Researcher: The target is a nuclear transport factor 2 family protein from Alphaproteobacteria: MSESKDAVLRFYEAAASGDPDALAATVHEDFRAEAPPMLPWGGVTEGRDAVIARILPQLAANLNLETLKIASIYGEGEKVFVTLTAETLRGEPVMLGEDWTLRDGKPAAVRVYWFDPRPITDALAD

The starting antibody Fv is: VH: QVQLQQSGAELVRPGTSVKISCKASGYDFRSGRMGWVKQRPGHGLEWIGDIFLGINYINYNEKFKGKATLTADTSSSTAYMQLSSLTSEDSAVYFCATTLGGVMYWGQGTTLTVSS VL: DIQMTQSSSSFSVSLGDRTTITCKASEDISKRLAWFQQKPGNAPRLLISGASTLATGVPSRFSGSGSGKDYTLSITSLQTEDVATYYCQQYKSMLLTFGGGTKLEIK

Modelled complex:
Amino acid sequence: MSESKDAVLRFYEAAASGDPDALAATVHEDFRAEAPPMLPWGGVTEGRDAVIARILPQLAANLNLETLKIASIYGEGEKVFVTLTAETLRGEPVMLGEDWTLRDGKPAAVRVYWFDPRPITDALAD
Amino acid sequence: QVQLQQSGAELVRPGTSVKISCKASGYDFRSGRMGWVKQRPGHGLEWIGDIFLGINYINYNEKFKGKATLTADTSSSTAYMQLSSLTSEDSAVYFCATTLGGVMYWGQGTTLTVSS
Amino acid sequence: DIQMTQSSSSFSVSLGDRTTITCKASEDISKRLAWFQQKPGNAPRLLISGASTLATGVPSRFSGSGSGKDYTLSITSLQTEDVATYYCQQYKSMLLTFGGGTKLEIK
Repeated sequence: MSESKDAVLRFYEAAASGDPDALAATVHEDFRAEAPPMLPWGGVTEGRDAVIARILPQLAANLNLETLKIASIYGEGEKVFVTLTAETLRGEPVMLGEDWTLRDGKPAAVRVYWFDPRPITDALAD
Repeated sequence: QVQLQQSGAELVRPGTSVKISCKASGYDFRSGRMGWVKQRPGHGLEWIGDIFLGINYINYNEKFKGKATLTADTSSSTAYMQLSSLTSEDSAVYFCATTLGGVMYWGQGTTLTVSS
Repeated sequence: DIQMTQSSSSFSVSLGDRTTITCKASEDISKRLAWFQQKPGNAPRLLISGASTLATGVPSRFSGSGSGKDYTLSITSLQTEDVATYYCQQYKSMLLTFGGGTKLEIK
């Protein structure tokens, strides 16, 4: 198992633990996240603390995180690609791809792709 | 206190399957990682795999892929390991262990004897 | 894979003596190391995590040290209940690996 994949898995393990200090320790202080612009949390969020404070609560408000599943994880060098499945709070399936970039063995950025964002964007129109 | 209670000893025939259970208490089951370890006399401890319950991801030791299948039932706080196509080399004591903060806490062990 | 090596498979020691058990990793594991005690017929019991942090309820005669690739478990004033096999385990990688074990016996 590559060291780069382990670093991303440790992020998810820490997120599930509910320990914010453990989660913060898994990524660089300047960590950045990019999400599809049509989502409520879309665009670029710069900084680890901003990502944790802004993005994670939005995910919890829109997805049933108990259904979150890593479908696949691939890694080479300082790049990791993860595919994920989950359900919305209404039970609608979603699929995501995550393009992780590491720096010195630690996550520095993630860009998130949604296969179909309509389960979220349609709920906003209601 | 973390407590892991495993199902009892099994005596089975070669070529069959067995499912060992591990009931957890004393911590948030979904926030942890449940792993399994094999111990044969004279062979020390071998890690089989972990199930990361918070992300429903199973990380297997390559040696045990196809042999072991890890599952869990969060409503009963119970993890399971199924071993398939049993041979005499599968005779061992099997432990479940929860990993909290990277450190393992162990169940009491389940002895599996595969005998013709 | 990170290989963990315990160079001695067994020691014979006298009651009251100090002894050390060594563990070497194939690469730097940054103190992500645990020590377990296992007595015959029982599950392993956690003694030390983080190379040096004593687990709750473990007597202070146990201590751990080390960094990088090289780690040591020390037992001062050995007692009869310390007769067991001791395993190191790295958790730097999620592919967890154990040392081969070191059995302590009383002379």

Where does it sit?

Modeller: On target helices around Arg10 and Glu66 and a strand around Ile70. Every structure and outcome here is computed, not measured. Numbering is sequential along each chain; binder residues are marked VH or VL, and the rest are the target's.

Researcher: The first round swaps VH R33K, VH N59D and VL S93R. VH Arg33 forms a salt bridge with Glu13 near Arg10, VH Asn59 touches Met1, and VL Ser93 grazes Asp6 and Arg10. Does the variant retain less predicted affinity than the start?

Modeller: Yes, it retains less. No reliable pose emerges, though another arginine near Arg10 might cause repulsion.

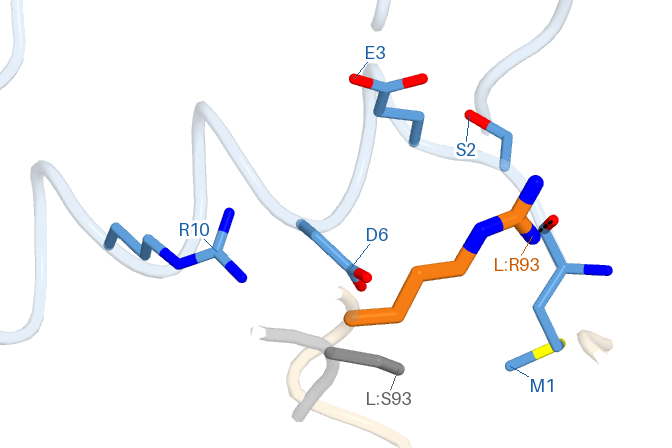
VL S93R near target Asp6 and Arg10, with the old side chain gray, the new orange and the target blue. Each close-up shows one of several predicted models, with close polar atoms joined by dashes; only those that persist from model to model count as bonds in the text.

Researcher: Next come VH R30S, VH N59T and VL Y91L. VH Arg30 hydrogen-bonds to the Leu65 and Glu66 backbone, VH Asn59 meets Met1, and VL Tyr91's backbone bonds to Arg10. Is stronger binding predicted?

Modeller: No, predicted binding weakens, so the start stays. The placement is uncertain, and no swap can be singled out.

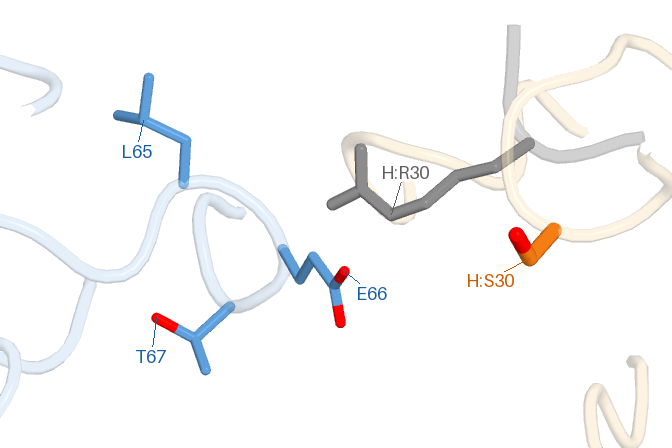
VH R30S, laid onto the earlier pose, beside target Leu65 and Glu66.

Researcher: VH Ser31 rests against Ser17. Is VH S31L predicted to improve on the start?

Modeller: No, it is a step backward. Leucine may be too bulky here, but there is no dependable pose to confirm that.

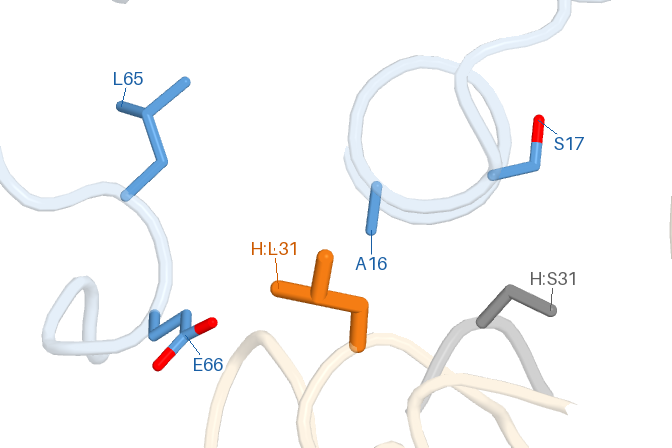
VH S31L near target Ala16 and Ser17.

Researcher: VH Ile55 touches Tyr12 and Ile70, and shares a backbone hydrogen bond with Ile70. Does binding survive VH I55V intact?

Modeller: Yes, and it is predicted to improve greatly, making this the best design so far. Valine keeps those contacts and adds Leu68, while VH Phe52 reaches Leu9 and VH Arg33 is no longer close to Arg10. The smaller side chain probably lets the loop seat better.

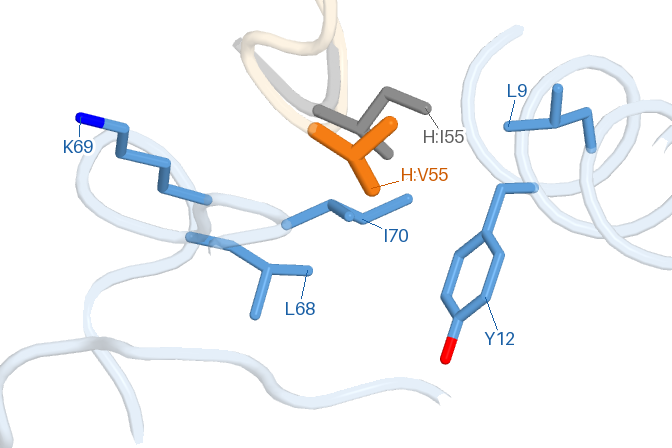
VH I55V among target Tyr12, Leu68 and Ile70.

Researcher: In that design, VH Arg30 lies against Glu66. Imagine changing only VH R30T. How would affinity compare?

Modeller: Predicted affinity is far lower. Threonine makes no lasting contact, probably lacking the reach and positive charge that suit Glu66.

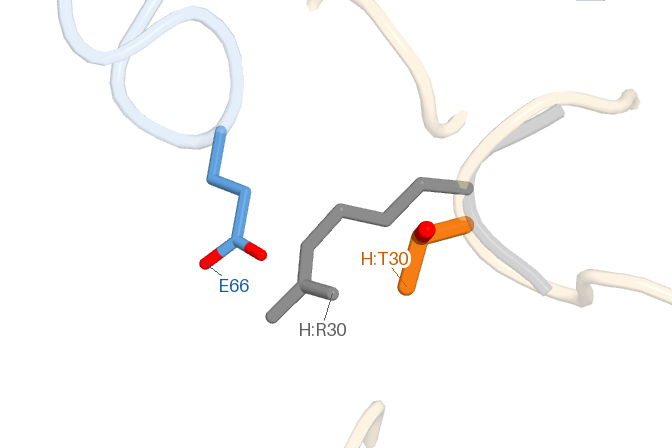
VH R30T beside target Glu66.

Researcher: VH Val103 has no stable target contact. Does VH V103K retain less affinity than the best design so far?

Modeller: Yes, far less in the prediction. Lysine has none either, so contacts don't explain it. A charge might disturb the antibody's own packing.

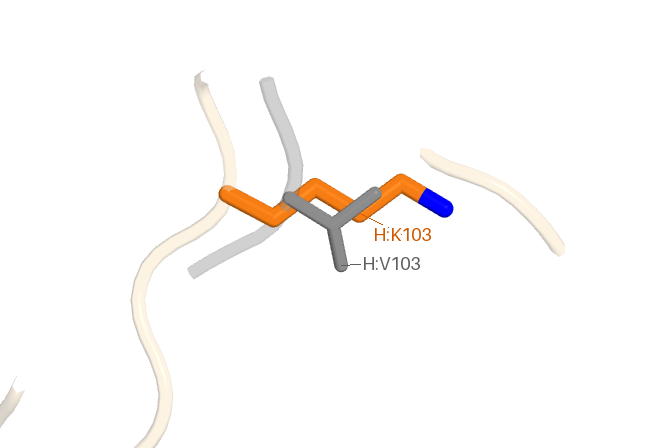
VH V103K, with no target residue close enough to draw.

Researcher: Now VH R33S, G54N and N56S. VH Arg33 pairs with Glu13, VH Gly54 skims Ala16, Leu65 and Leu68, and VH Asn56 touches Lys69 and bonds to Leu68's backbone. Do they bring stronger binding?

Modeller: No, modelled binding weakens sharply, with no convincing pose. Losing the salt bridge is one plausible cause.

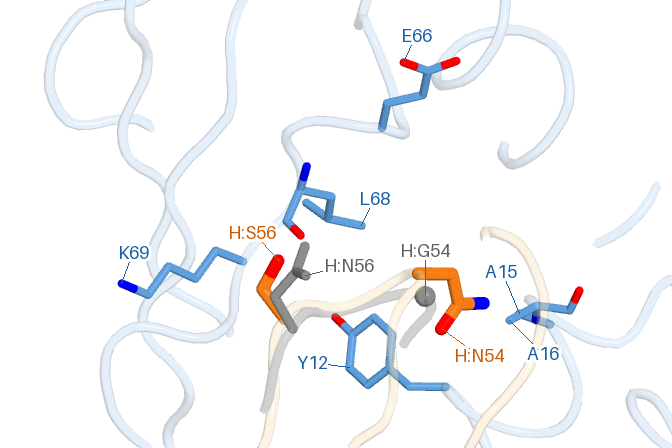
VH N56S and G54N, laid onto the earlier pose, near target Ala16, Leu68 and Lys69.

Researcher: Take VH G54F, T99I and G101K. VH Gly54 has only those glancing contacts, and VH Thr99 and VH Gly101 have nothing steady. Is an improvement predicted?

Modeller: Yes, an improvement, and all three join VH I55V in the best design so far. VH Phe54 covers Ala15 and Ala16, VH Ile99 grazes Glu13, and VH Lys101 meets Ser17. VH Phe52 also gains Tyr12, although VH Arg33 nears Arg10 again. Burying the small, nonpolar alanines may help, but the credit cannot be divided.

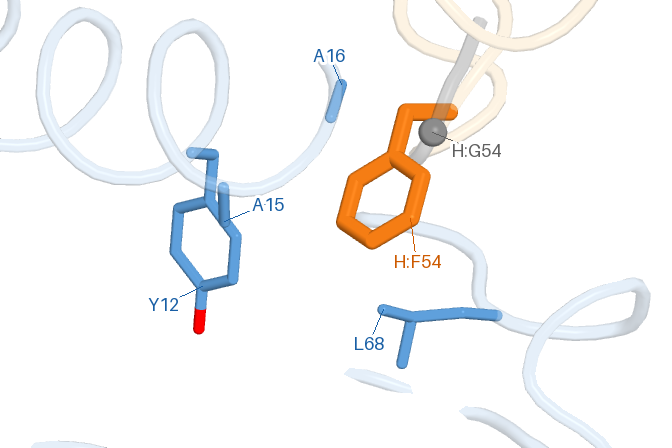
VH G54F beside target Ala15 and Ala16.

Researcher: VH Arg30 now bonds to the Leu65 and Glu66 backbone, and VH Leu53 has no regular partner. VL Met94 touches Asp6, Leu9 and Arg10. Does binding survive VH R30T, VH L53I and VL M94F intact?

Modeller: No, it is predicted to weaken greatly. Neither new VH residue engages the target, and VL Phe94 keeps its backbone bond to Asp6 but stops packing there. VH Val55 loses Tyr12, and VH Lys101 loses Ser17. VH R30T, harmful alone earlier, probably contributes.

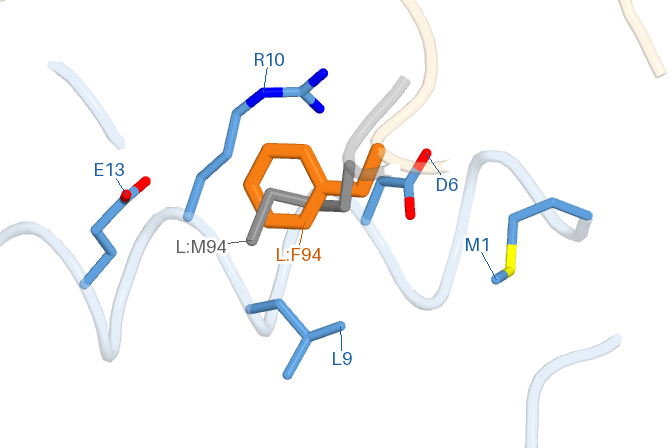
VL M94F near target Asp6, Leu9 and Arg10.

Researcher: Imagine VH F54L, VH N56D and VL T53S together. VH Phe54 covers the alanines, VH Asn56 touches Lys69, and VL Thr53 holds no contact. How would affinity compare?

Modeller: Computed affinity is far lower. The replacements keep the same partners, but VH Lys101 loses Ser17. Leucine may cover the alanines less well than a ring, though the contacts leave this unclear.

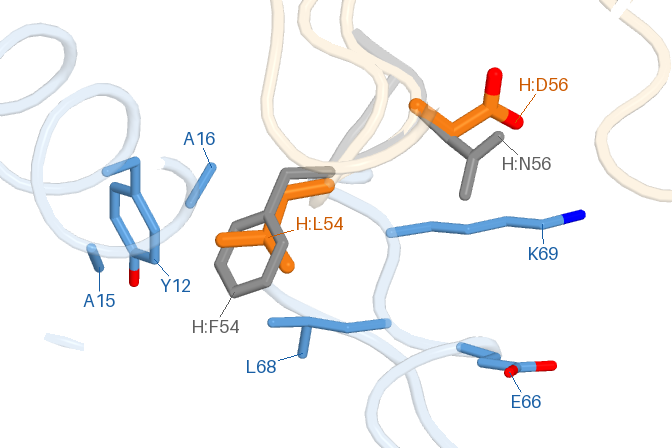
VH F54L and N56D near target Ala15, Ala16 and Lys69.

Researcher: Does VH N56D alone, at that Lys69 contact, retain less affinity?

Modeller: No, predicted affinity is about the same, and the swap is not kept. Aspartate adds a salt bridge to Lys69, perhaps offset by the cost of shedding water. The previous round's loss therefore likely involves the other swaps.

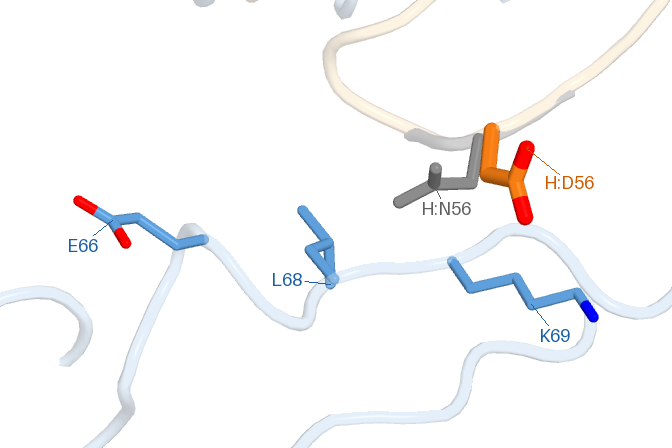
VH N56D beside target Lys69.

Researcher: Consider VH F54M, VH Y57L and VL Y91I. VH Phe54 sits on the alanines, VH Tyr57 spans Leu9, Ile70 and Ile73, and VL Tyr91's backbone bonds to Arg10. Does stronger binding result?

Modeller: No, much weaker binding is expected. VH Met54 keeps both alanines, but VH Leu57 misses Ile73 and VL Ile91 loses the hydrogen bond. Either loss could matter.

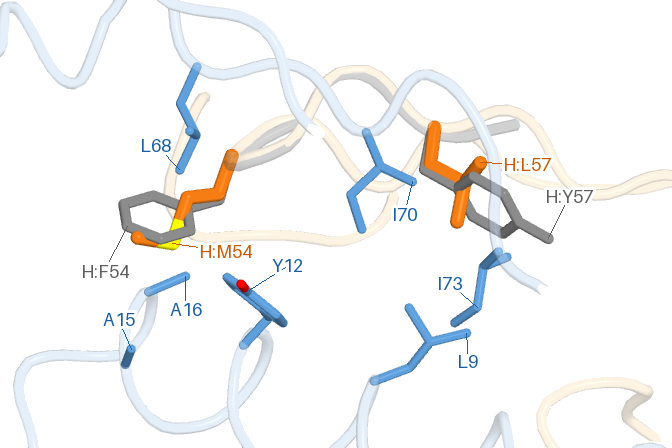
VH F54M and Y57L near target Ala15, Ala16, Ile70 and Ile73.

Researcher: VH Val55 nestles among Tyr12, Leu68 and Ile70, bonding to Ile70's backbone. Is VH V55P a predicted improvement?

Modeller: No, a large step backward. Proline keeps the packing, but it has no amide hydrogen and the backbone bond disappears, which is the likely cause. VH Arg30 also loses its contacts, and gains at VH Ser31 and VH Phe54 don't compensate.

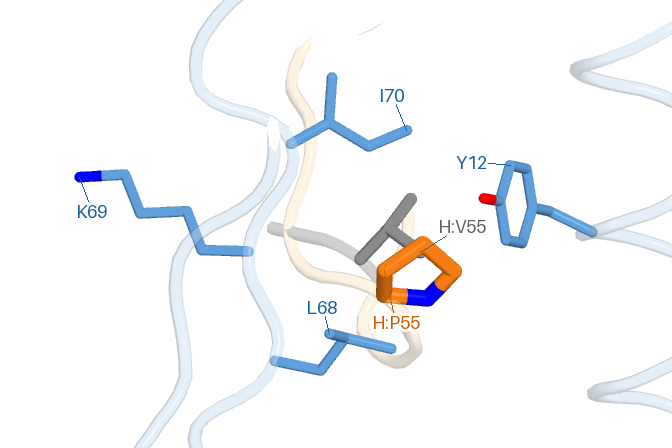
VH V55P among target Tyr12, Leu68 and Ile70.

Researcher: VH Ser31 brushes Ala16, VH Phe54 covers the alanines, and VH Asn56 meets Lys69. Does binding survive VH S31F, F54T and N56L intact?

Modeller: No, predicted binding falls steeply, leaving no trustworthy pose. Crowding at VH position 31 would fit the earlier leucine result, but the other swaps may contribute.

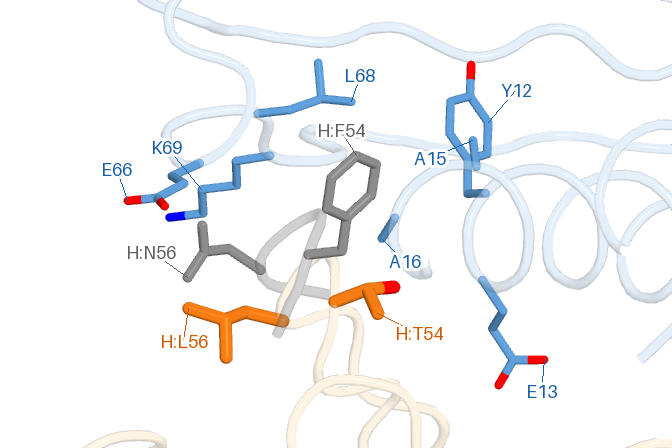
VH F54T and N56L near target Ala15, Ala16 and Lys69.

Researcher: Which design is best overall?

Modeller: The one carrying VH G54F, I55V, T99I and G101K, predicted to bind far better than the start, with a confidently modelled interface: VH: QVQLQQSGAELVRPGTSVKISCKASGYDFRSGRMGWVKQRPGHGLEWIGDIFLFVNYINYNEKFKGKATLTADTSSSTAYMQLSSLTSEDSAVYFCATILKGVMYWGQGTTLTVSS VL: DIQMTQSSSSFSVSLGDRTTITCKASEDISKRLAWFQQKPGNAPRLLISGASTLATGVPSRFSGSGSGKDYTLSITSLQTEDVATYYCQQYKSMLLTFGGGTKLEIK

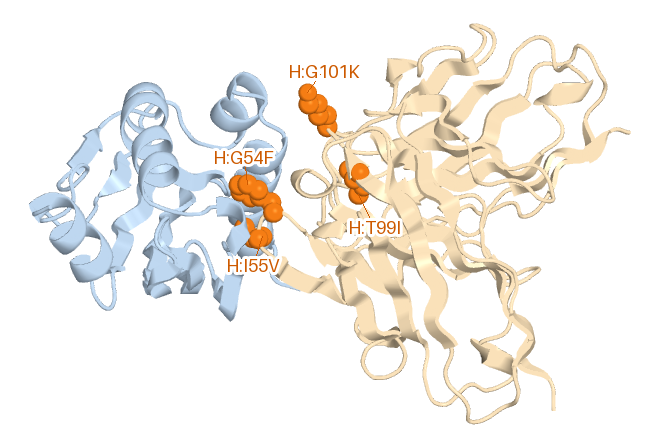
The final complex, target pale blue and binder pale orange, with side chains changed from the start as orange spheres.

Researcher: What does this target want from a binder?

Modeller: The predictions favor a nonpolar center on the second VH binding loop: compact VH Val55 with its backbone bonded to Ile70, aromatic VH Tyr57 reaching Ile73, and VH Phe52 on Tyr12 and Glu13. VH Phe54 over the alanines is favored as a set with VH Ile99 and VH Lys101.

Around that center, they favor long, positive VH Arg30 at Glu66. Less certainly, they favor keeping VH Arg33 paired with Glu13, and VL Tyr91 and VL Met94 along Arg10 and Asp6. They argue against proline at VH 55, a short side chain at VH 30, bulk at VH 31 and lysine at VH 103, while an added salt bridge to Lys69 brings no clear gain.